The target was a (2Fe-2S)-binding protein from Alicyclobacillus, possibly one domain of a longer chain. Its site combined short stretches of strand with several loops and both chain ends. The binder was a nanobody, numbered here sequentially along its chain.

Target sequence: MSWTRIASVDELSVGAMKQVTVEDEDIALYHLEDGFYATSDACSHASQPLSKGSLTGHVVACPKHGGKFDIHTGQAVAFPCVIPIQVYQVEVRGTEVWLDF

Starting nanobody: QVQLVESGGGLVQAGGSLTLSCVASGRTVGKYNLGWFRQAPGKEREFVAAIIASNRYPNYADSVKGRFTISRDDAKNTVYLQMNSLKPEETAVYYCAAGRNFYGAGVDRSKLYWGQGTQVTVSS

This is the structural model for those sequences.
Amino acid sequence: MSWTRIASVDELSVGAMKQVTVEDEDIALYHLEDGFYATSDACSHASQPLSKGSLTGHVVACPKHGGKFDIHTGQAVAFPCVIPIQVYQVEVRGTEVWLDF
Amino acid sequence: QVQLVESGGGLVQAGGSLTLSCVASGRTVGKYNLGWFRQAPGKEREFVAAIIASNRYPNYADSVKGRFTISRDDAKNTVYLQMNSLKPEETAVYYCAAGRNFYGAGVDRSKLYWGQGTQVTVSS
């Protein structure tokens, strides 16, 4: 297990998401009302960037085919998505967001 | 690199049960999602089940929910697929897979590690 700093707390407002890249893996970082979360940025259905989709509560919608994932669990929750996405552990340390990669 | 070795396949009557095992080796196996795909003759390799590495959350294809159970034993670096109430249409080669991200058939899967496969044959 290896923790790496991926963002500052202030660079992402509540309700927003952004892509960060760690060791050539694209990761979506989400700022939800209850804290920061991270998943793979690649939708398992069509590899589209989830960070370019839309966010409702703890559910992210793929920008292309309407598939959706639960950000907390990585579970696919709307067709055409069936295959789960990777979820990463995130910690806020001071003013910085750290990811367990 | 990661190496995966499946076992437990075989011939079973419809309605029967089998347990598949997959032993994984490699320094980073604990960071990978582990799962099962299957491929029937003339068909694309399709998702069956997976366990998310970080939270151990199991996921299943709709066609197997309630009948199959995936579990993972990190002490043995082994993922299991308990298959109950098997149907003839579930005859396929079952492949263990490991990687950070799993994808559907239309997406590049070259970053995944695959086992050699184990044949499951369900007779009517």

All structures and binding outcomes were computational predictions, and none was measured. Each design was compared with the parent sequence, the best one up to that point. Every substitution was in the nanobody.

Design 1 combined N33S in CDR1 with F102L in CDR3. N33 had hydrogen-bonded to the target's Q86, while F102 only grazed target S44, I83 and P84. The design scored far below the parent sequence. It had no reliable pose. Serine may have been too short to reach Q86, but the two substitutions could not be judged separately.

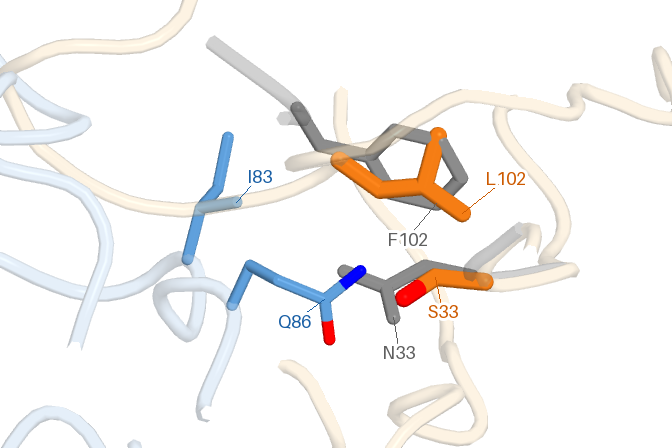
F102L and N33S near target I83 and Q86, overlaid on the earlier pose, with old side chains in gray, new ones in orange and target residues in blue. Here and below, any dashes link polar atoms that lie close in one sampled model; the text counts only contacts that most of the models share.

Design 2 paired N33D with Y57H in CDR2, changing the partner of target Q86 and a ring that lay against target T73 and Q75. It also scored far below the parent sequence, and its placement was uncertain. Aspartate lacks asparagine's hydrogen-bond donor and histidine offers less surface than tyrosine, so either could have been responsible.

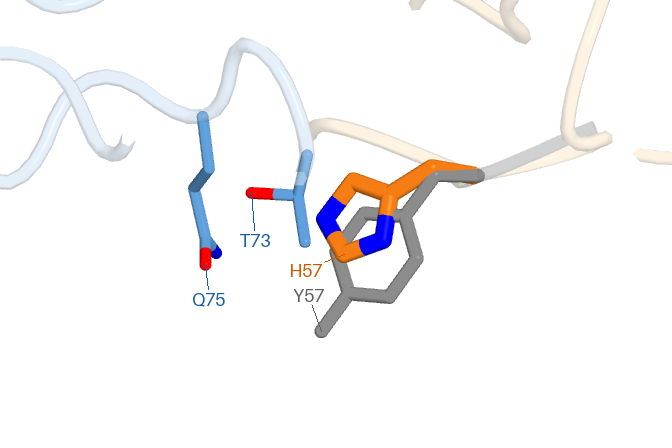
Y57H beside target T73 and Q75, overlaid on the earlier pose.

Design 3 introduced S54T in CDR2 and N101T in CDR3. S54 had hydrogen-bonded to the backbone of target V87, and N101 to target E25 and S40. The pair scored below the parent sequence. No dependable pose emerged, leaving it open whether threonine's branched side chain had disturbed either set of bonds.

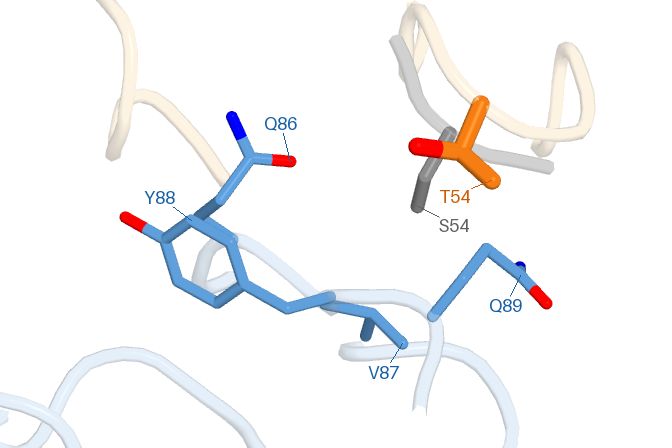
S54T near target Q86, V87, Y88 and Q89, overlaid on the earlier pose.

Design 4 made the single substitution G104I in CDR3, where the glycine had formed a backbone-to-backbone hydrogen bond with target S44. This scored far below the parent sequence. The complex could not be modelled with confidence. Such a close approach of two backbones probably left little room for a branched side chain, or needed glycine's flexibility.

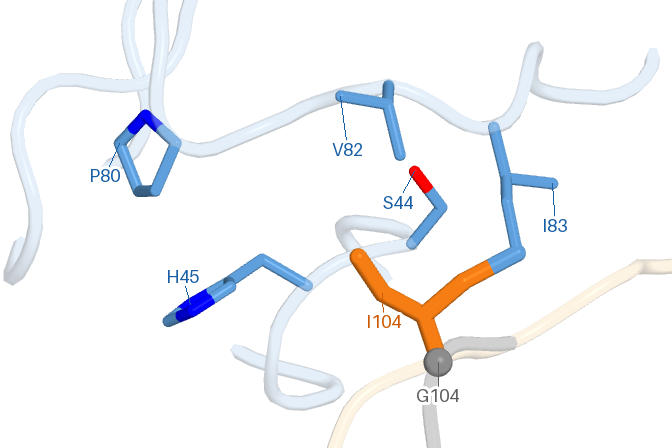
G104I with target S44, H45, P80, V82 and I83.

Design 5 brought together N55F in CDR2 and N101S. N55 had hydrogen-bonded to the backbone of target T73, and N101 to target E25 and S40. The result scored above the parent sequence and replaced it.

F55 rested against target Q75 and P84, S101 kept the bond to S40, and the pose shifted. Binder R27 gained a salt bridge to target E23, S54 bonded to target Q86, and I52 moved from target P84 to I83, while framework F47 lost its packing on both. An aromatic ring plausibly suited the proline surface, though neither substitution could take sole credit.

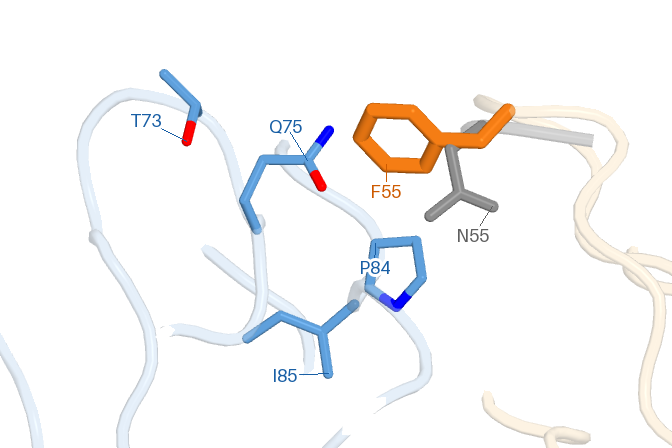
N55F with target T73, Q75, P84 and I85, the old binder overlaid on the new pose.

Design 6 tested A53Q in CDR2, at an alanine that only brushed target Q86. It scored far below the parent sequence and yielded no trustworthy pose. The slight original contact did not explain so large an effect.

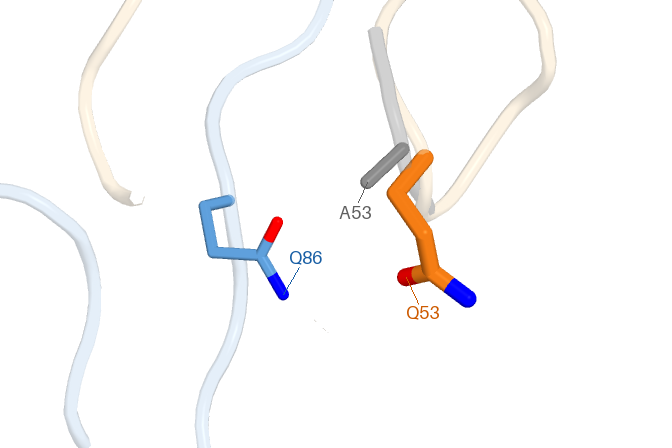
A53Q beside target Q86.

Design 7 carried S54N, replacing the serine now bonded to target Q86. Scoring above the parent sequence, it became the new parent. N54 hydrogen-bonded to the backbone of target T73 and I85. The longer amide side chain probably bridged two stretches of backbone that serine could not span.

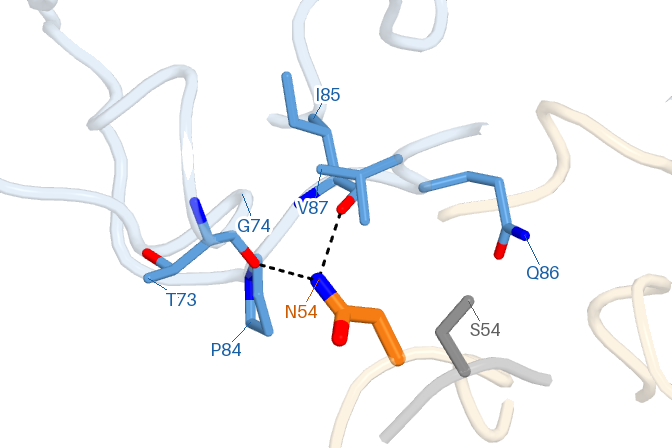
S54N among target T73, G74, P84, I85, Q86 and V87.

Design 8 made T28N in CDR1, where threonine lay at the fringe of target S2 and F101. This design scored above the parent sequence and was carried forward. N28 hydrogen-bonded to the backbone of F101, the last residue of the target chain, and binder K31 gained a backbone hydrogen bond to target Q86. Turning a loose contact into a polar one may have steadied CDR1.

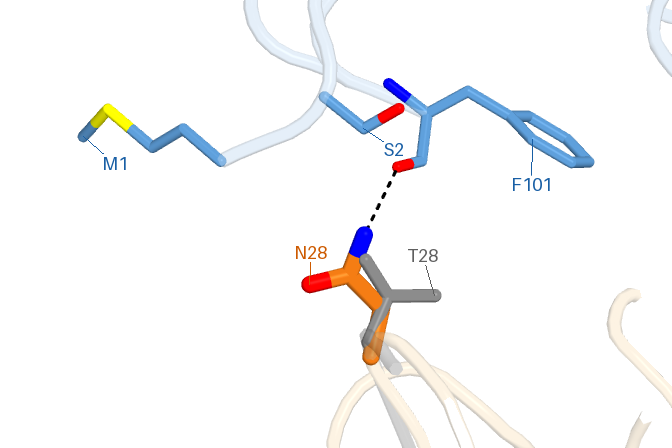
T28N near target M1, S2 and F101.

Design 9 used F55Y to add a hydroxyl to the ring lying on target Q75 and P84. It scored about level with the parent sequence, which was retained. Y55 preserved the packing and bonded to the backbone of target T73, but binder K31 lost its backbone bond to target Q86. The ring appeared to matter more than the hydroxyl.

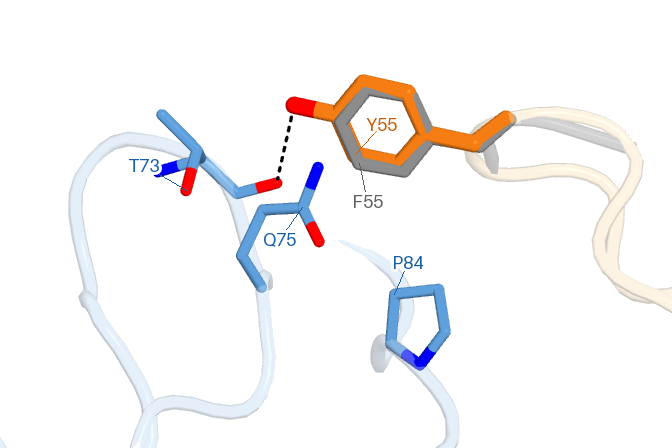
F55Y against target T73, Q75 and P84.

Design 10 combined R27K in CDR1 with I52V and F55V in CDR2. R27 had hydrogen-bonded to target S2, I52 had leaned on I83, and F55 had covered Q75 and P84. Together they scored far below the parent sequence.

All three replacements made only glancing contact. Binder N54 lost both of its bonds to the target backbone and K31 lost one to target D100, although K111 gained one to D24. The smaller side chains probably left CDR2 poorly seated, but their separate effects were unresolved.

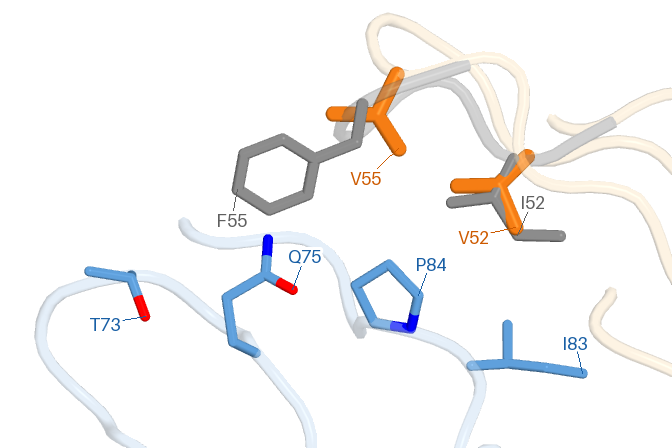
F55V and I52V with target T73, Q75, I83 and P84.

Design 11 made S101R, G106H and K111T, all in CDR3. S101 had hydrogen-bonded to target E25 and S40, the backbone of G106 had bonded to target S47, and K111 had formed a salt bridge with target D26. The design scored far below the parent sequence, with no reliable placement on the target. Threonine could not have supplied the salt bridge, and the two larger residues may have crowded the loop.

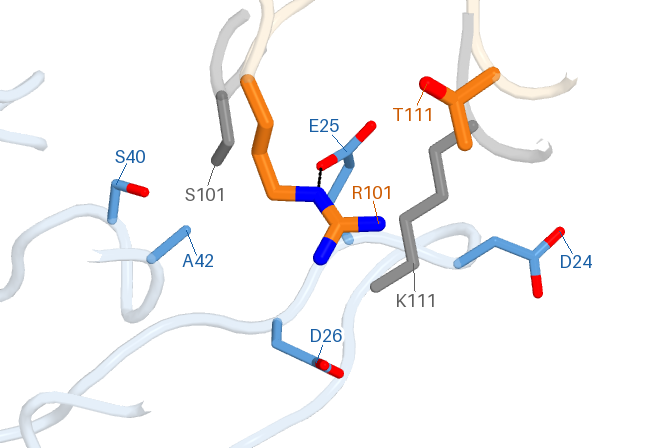
S101R and K111T near target D24, E25, D26, S40 and A42.

Design 12 joined A53Q, S101H and G106N. A53 had been in light contact with target Q86, S101 had bonded to E25 and S40, and G106 had used its backbone to bond to S47. This combination scored above the parent sequence, and all three substitutions were kept.

H101 fitted against target S40 and Q86 and hydrogen-bonded to Y88 and the D26 backbone. N106 retained the S47 bond and added one to the backbone of target H45. Elsewhere, binder F55 reached target T73, R100 and K111 bonded to the backbones of target F101 and D24, respectively, and K31 lost its bond to the D100 backbone. Q53 still only brushed Q86 and had scored far below its parent when introduced alone, so the gain more likely came from CDR3, where histidine could both fill space and form bonds.

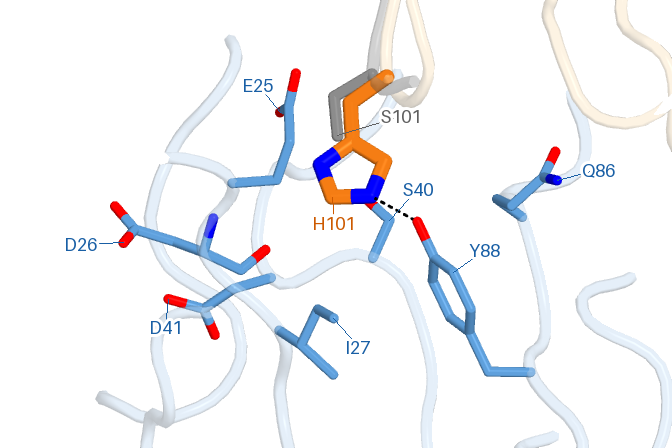
S101H among target E25, D26, I27, S40, D41, Q86 and Y88.

Design 13 made N54E, at the asparagine bonded to the backbone of target T73 and I85. It scored below the parent sequence. E54 merely skimmed target P84 and I85, and binder F55 came away from T73, although N106 gained packing on target A46. A carboxylate cannot donate hydrogen bonds to backbone carbonyls, which probably explained the loss.

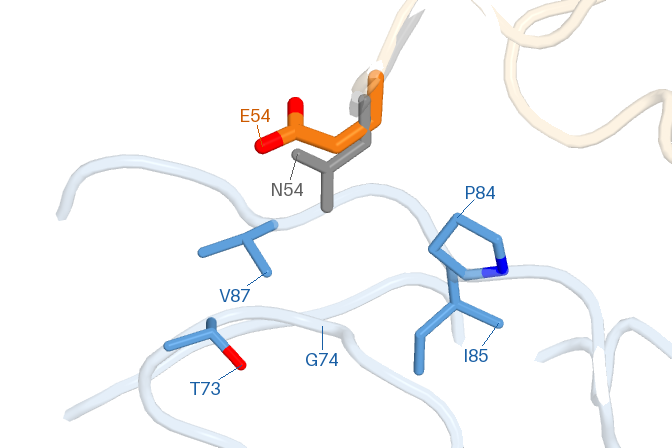
N54E with target T73, G74, P84, I85 and V87.

Design 14 tried N54D at the same contact with the T73 and I85 backbone. This one scored far below the parent sequence. D54 bonded to target Q86 instead. Binder N106 again gained packing on target A46, but F55 left T73 and R100 lost its bond to the target's F101 backbone. Since aspartate is nearly the same shape as asparagine, the missing donor or the added charge was the likely cause.

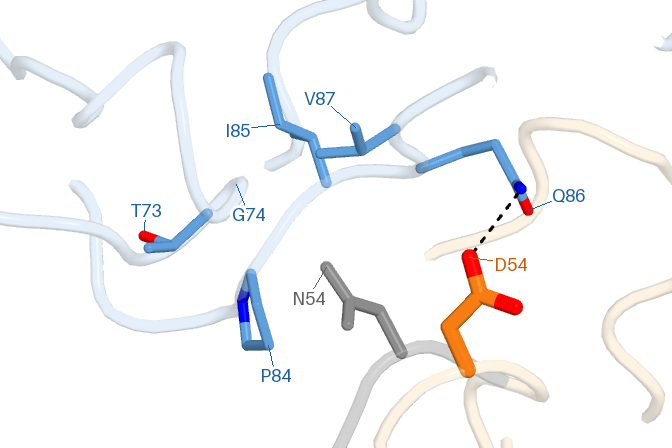
N54D with target T73, G74, P84, I85, Q86 and V87.

Design 15 placed R100L in CDR3. The arginine had lain against target E25 and F101 and hydrogen-bonded to the F101 backbone. The substitution scored far below the parent sequence. No confident model of the complex was obtained. Leucine offered hydrophobic surface, but presumably could not replace a long, positively charged donor beside an acidic patch.

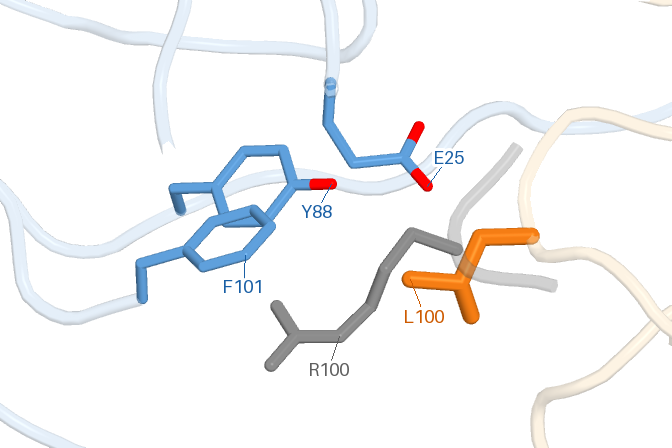
R100L near target E25, Y88 and F101.

Design 16 combined N33S, I52V and Y103T, one in each CDR. N33 by now only grazed target Q86, and I52 rested on I83. Y103 had packed against target S40, S44, I83 and I85 while hydrogen-bonding to S40 and the Q86 backbone. The three scored far below the parent sequence.

S33 made no consistent contact, V52 hardly reached target I83 and P84, and T103 kept only the packing on S44 and I83. Binder H101 picked up a bond to target S40. The tyrosine's lost contacts were the most conspicuous change, though its effect was not isolated.

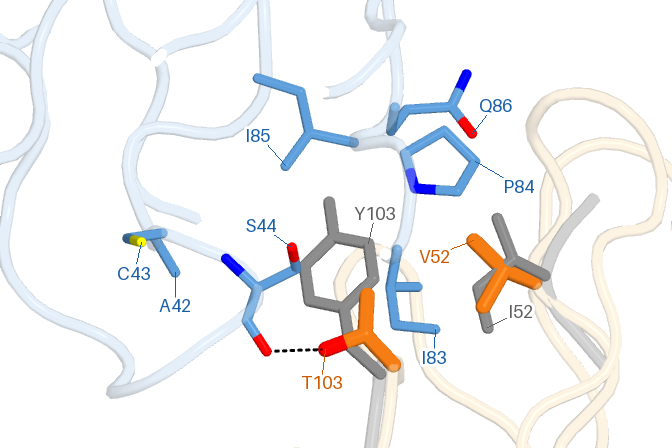
Y103T and I52V with target A42, C43, S44, I83, P84, I85 and Q86.

Design 17 introduced R100T, at the arginine that spanned target E25 and F101. It scored far below the parent sequence. T100 still packed on both and hydrogen-bonded to E25, but the bond to the F101 backbone was gone. Binder N28, K31 and N33 gained contacts, while K31 and H101 lost bonds to the target backbone and F55 left T73. As with leucine, the results suggested that arginine's reach and charge were hard to replace.

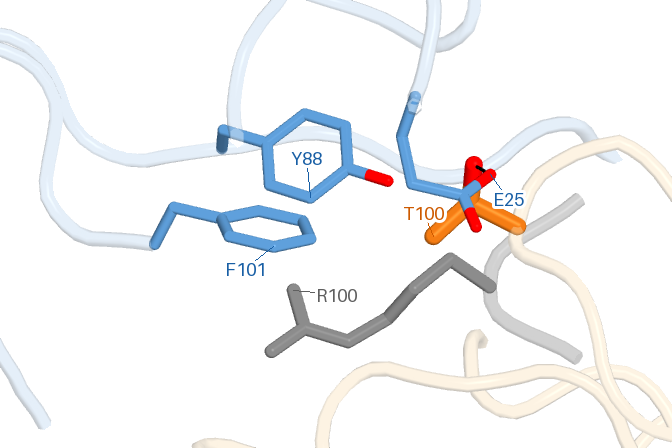
R100T near target E25, Y88 and F101.

Design 18 made V107W in CDR3, where valine had just brushed target S47. The design scored far below the parent sequence. W107 packed on target A42 and binder K31 gained contacts with target D100 and F101. However, Y103 lost its packing on target S40 and I83, and K111 lost its salt bridge to D26. The large indole probably displaced more useful parts of the loop.

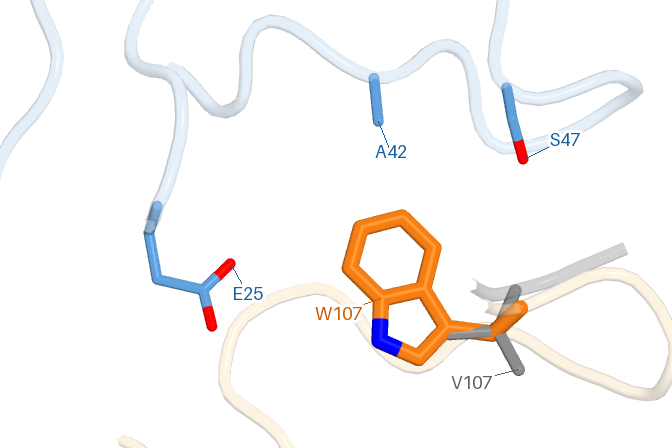
V107W with target E25, A42 and S47.

Design 19 combined F55N, H101N and Y103A. F55 had covered target T73, Q75 and P84, H101 had engaged D26, S40, Q86 and Y88, and Y103 had reached S40, S44, I83, I85 and Q86. This scored far below the parent sequence. No reliable pose was found, probably because three well-connected rings had been removed at once.

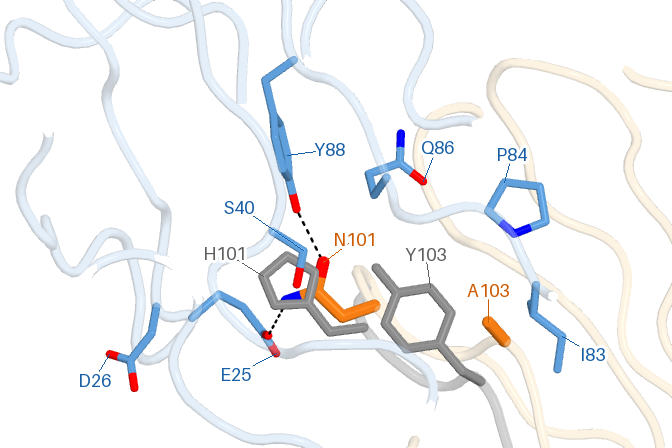
H101N and Y103A with target E25, D26, S40, I83, P84, Q86 and Y88.

Design 12 was the best overall. It scored far above the starting nanobody, had a confidently predicted interface, and carried T28N, A53Q, S54N, N55F, N101H and G106N.

Final nanobody: QVQLVESGGGLVQAGGSLTLSCVASGRNVGKYNLGWFRQAPGKEREFVAAIIQNFRYPNYADSVKGRFTISRDDAKNTVYLQMNSLKPEETAVYYCAAGRHFYGANVDRSKLYWGQGTQVTVSS

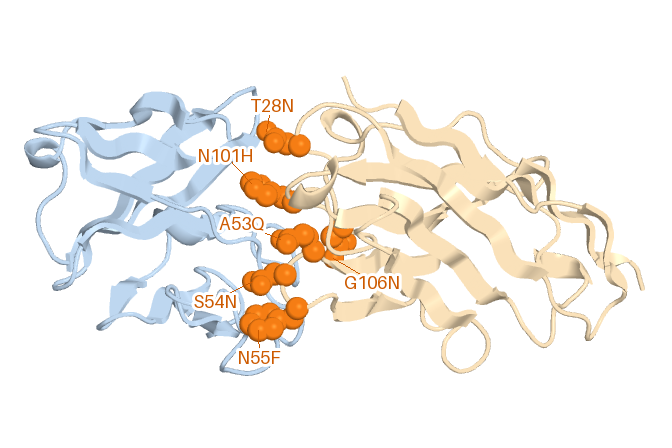
The final complex, with the target in pale blue, the binder in pale orange and side chains that differ from the start as orange spheres.

The predictions favored a binder that covered the target's I83 and P84 with nonpolar surface, here from I52, F55, Y57 and Y103, with either phenylalanine or tyrosine acceptable at 55. They also favored neutral hydrogen-bond donors facing exposed target backbone, most clearly asparagine at 54. Asparagine at 28 helped when introduced, although its bond was not among the final model's main contacts. Around target S40 and Q86, the preferred design held the polar rings H101 and Y103, with N106 reaching H45 and S47, though these were only tested in combinations. Positive side chains lined the target's acidic edge: R27 at E23, K31 at D100, K111 at D26, and R100 between E25 and F101.

The predictions disfavored acids at binder position 54, leucine or threonine in place of R100, and added bulk at 104 or 107. Combinations that shrank the packing residues at 52, 55 and 103 also fared poorly. A new contact was generally of little predicted value when it came at the expense of these existing ones.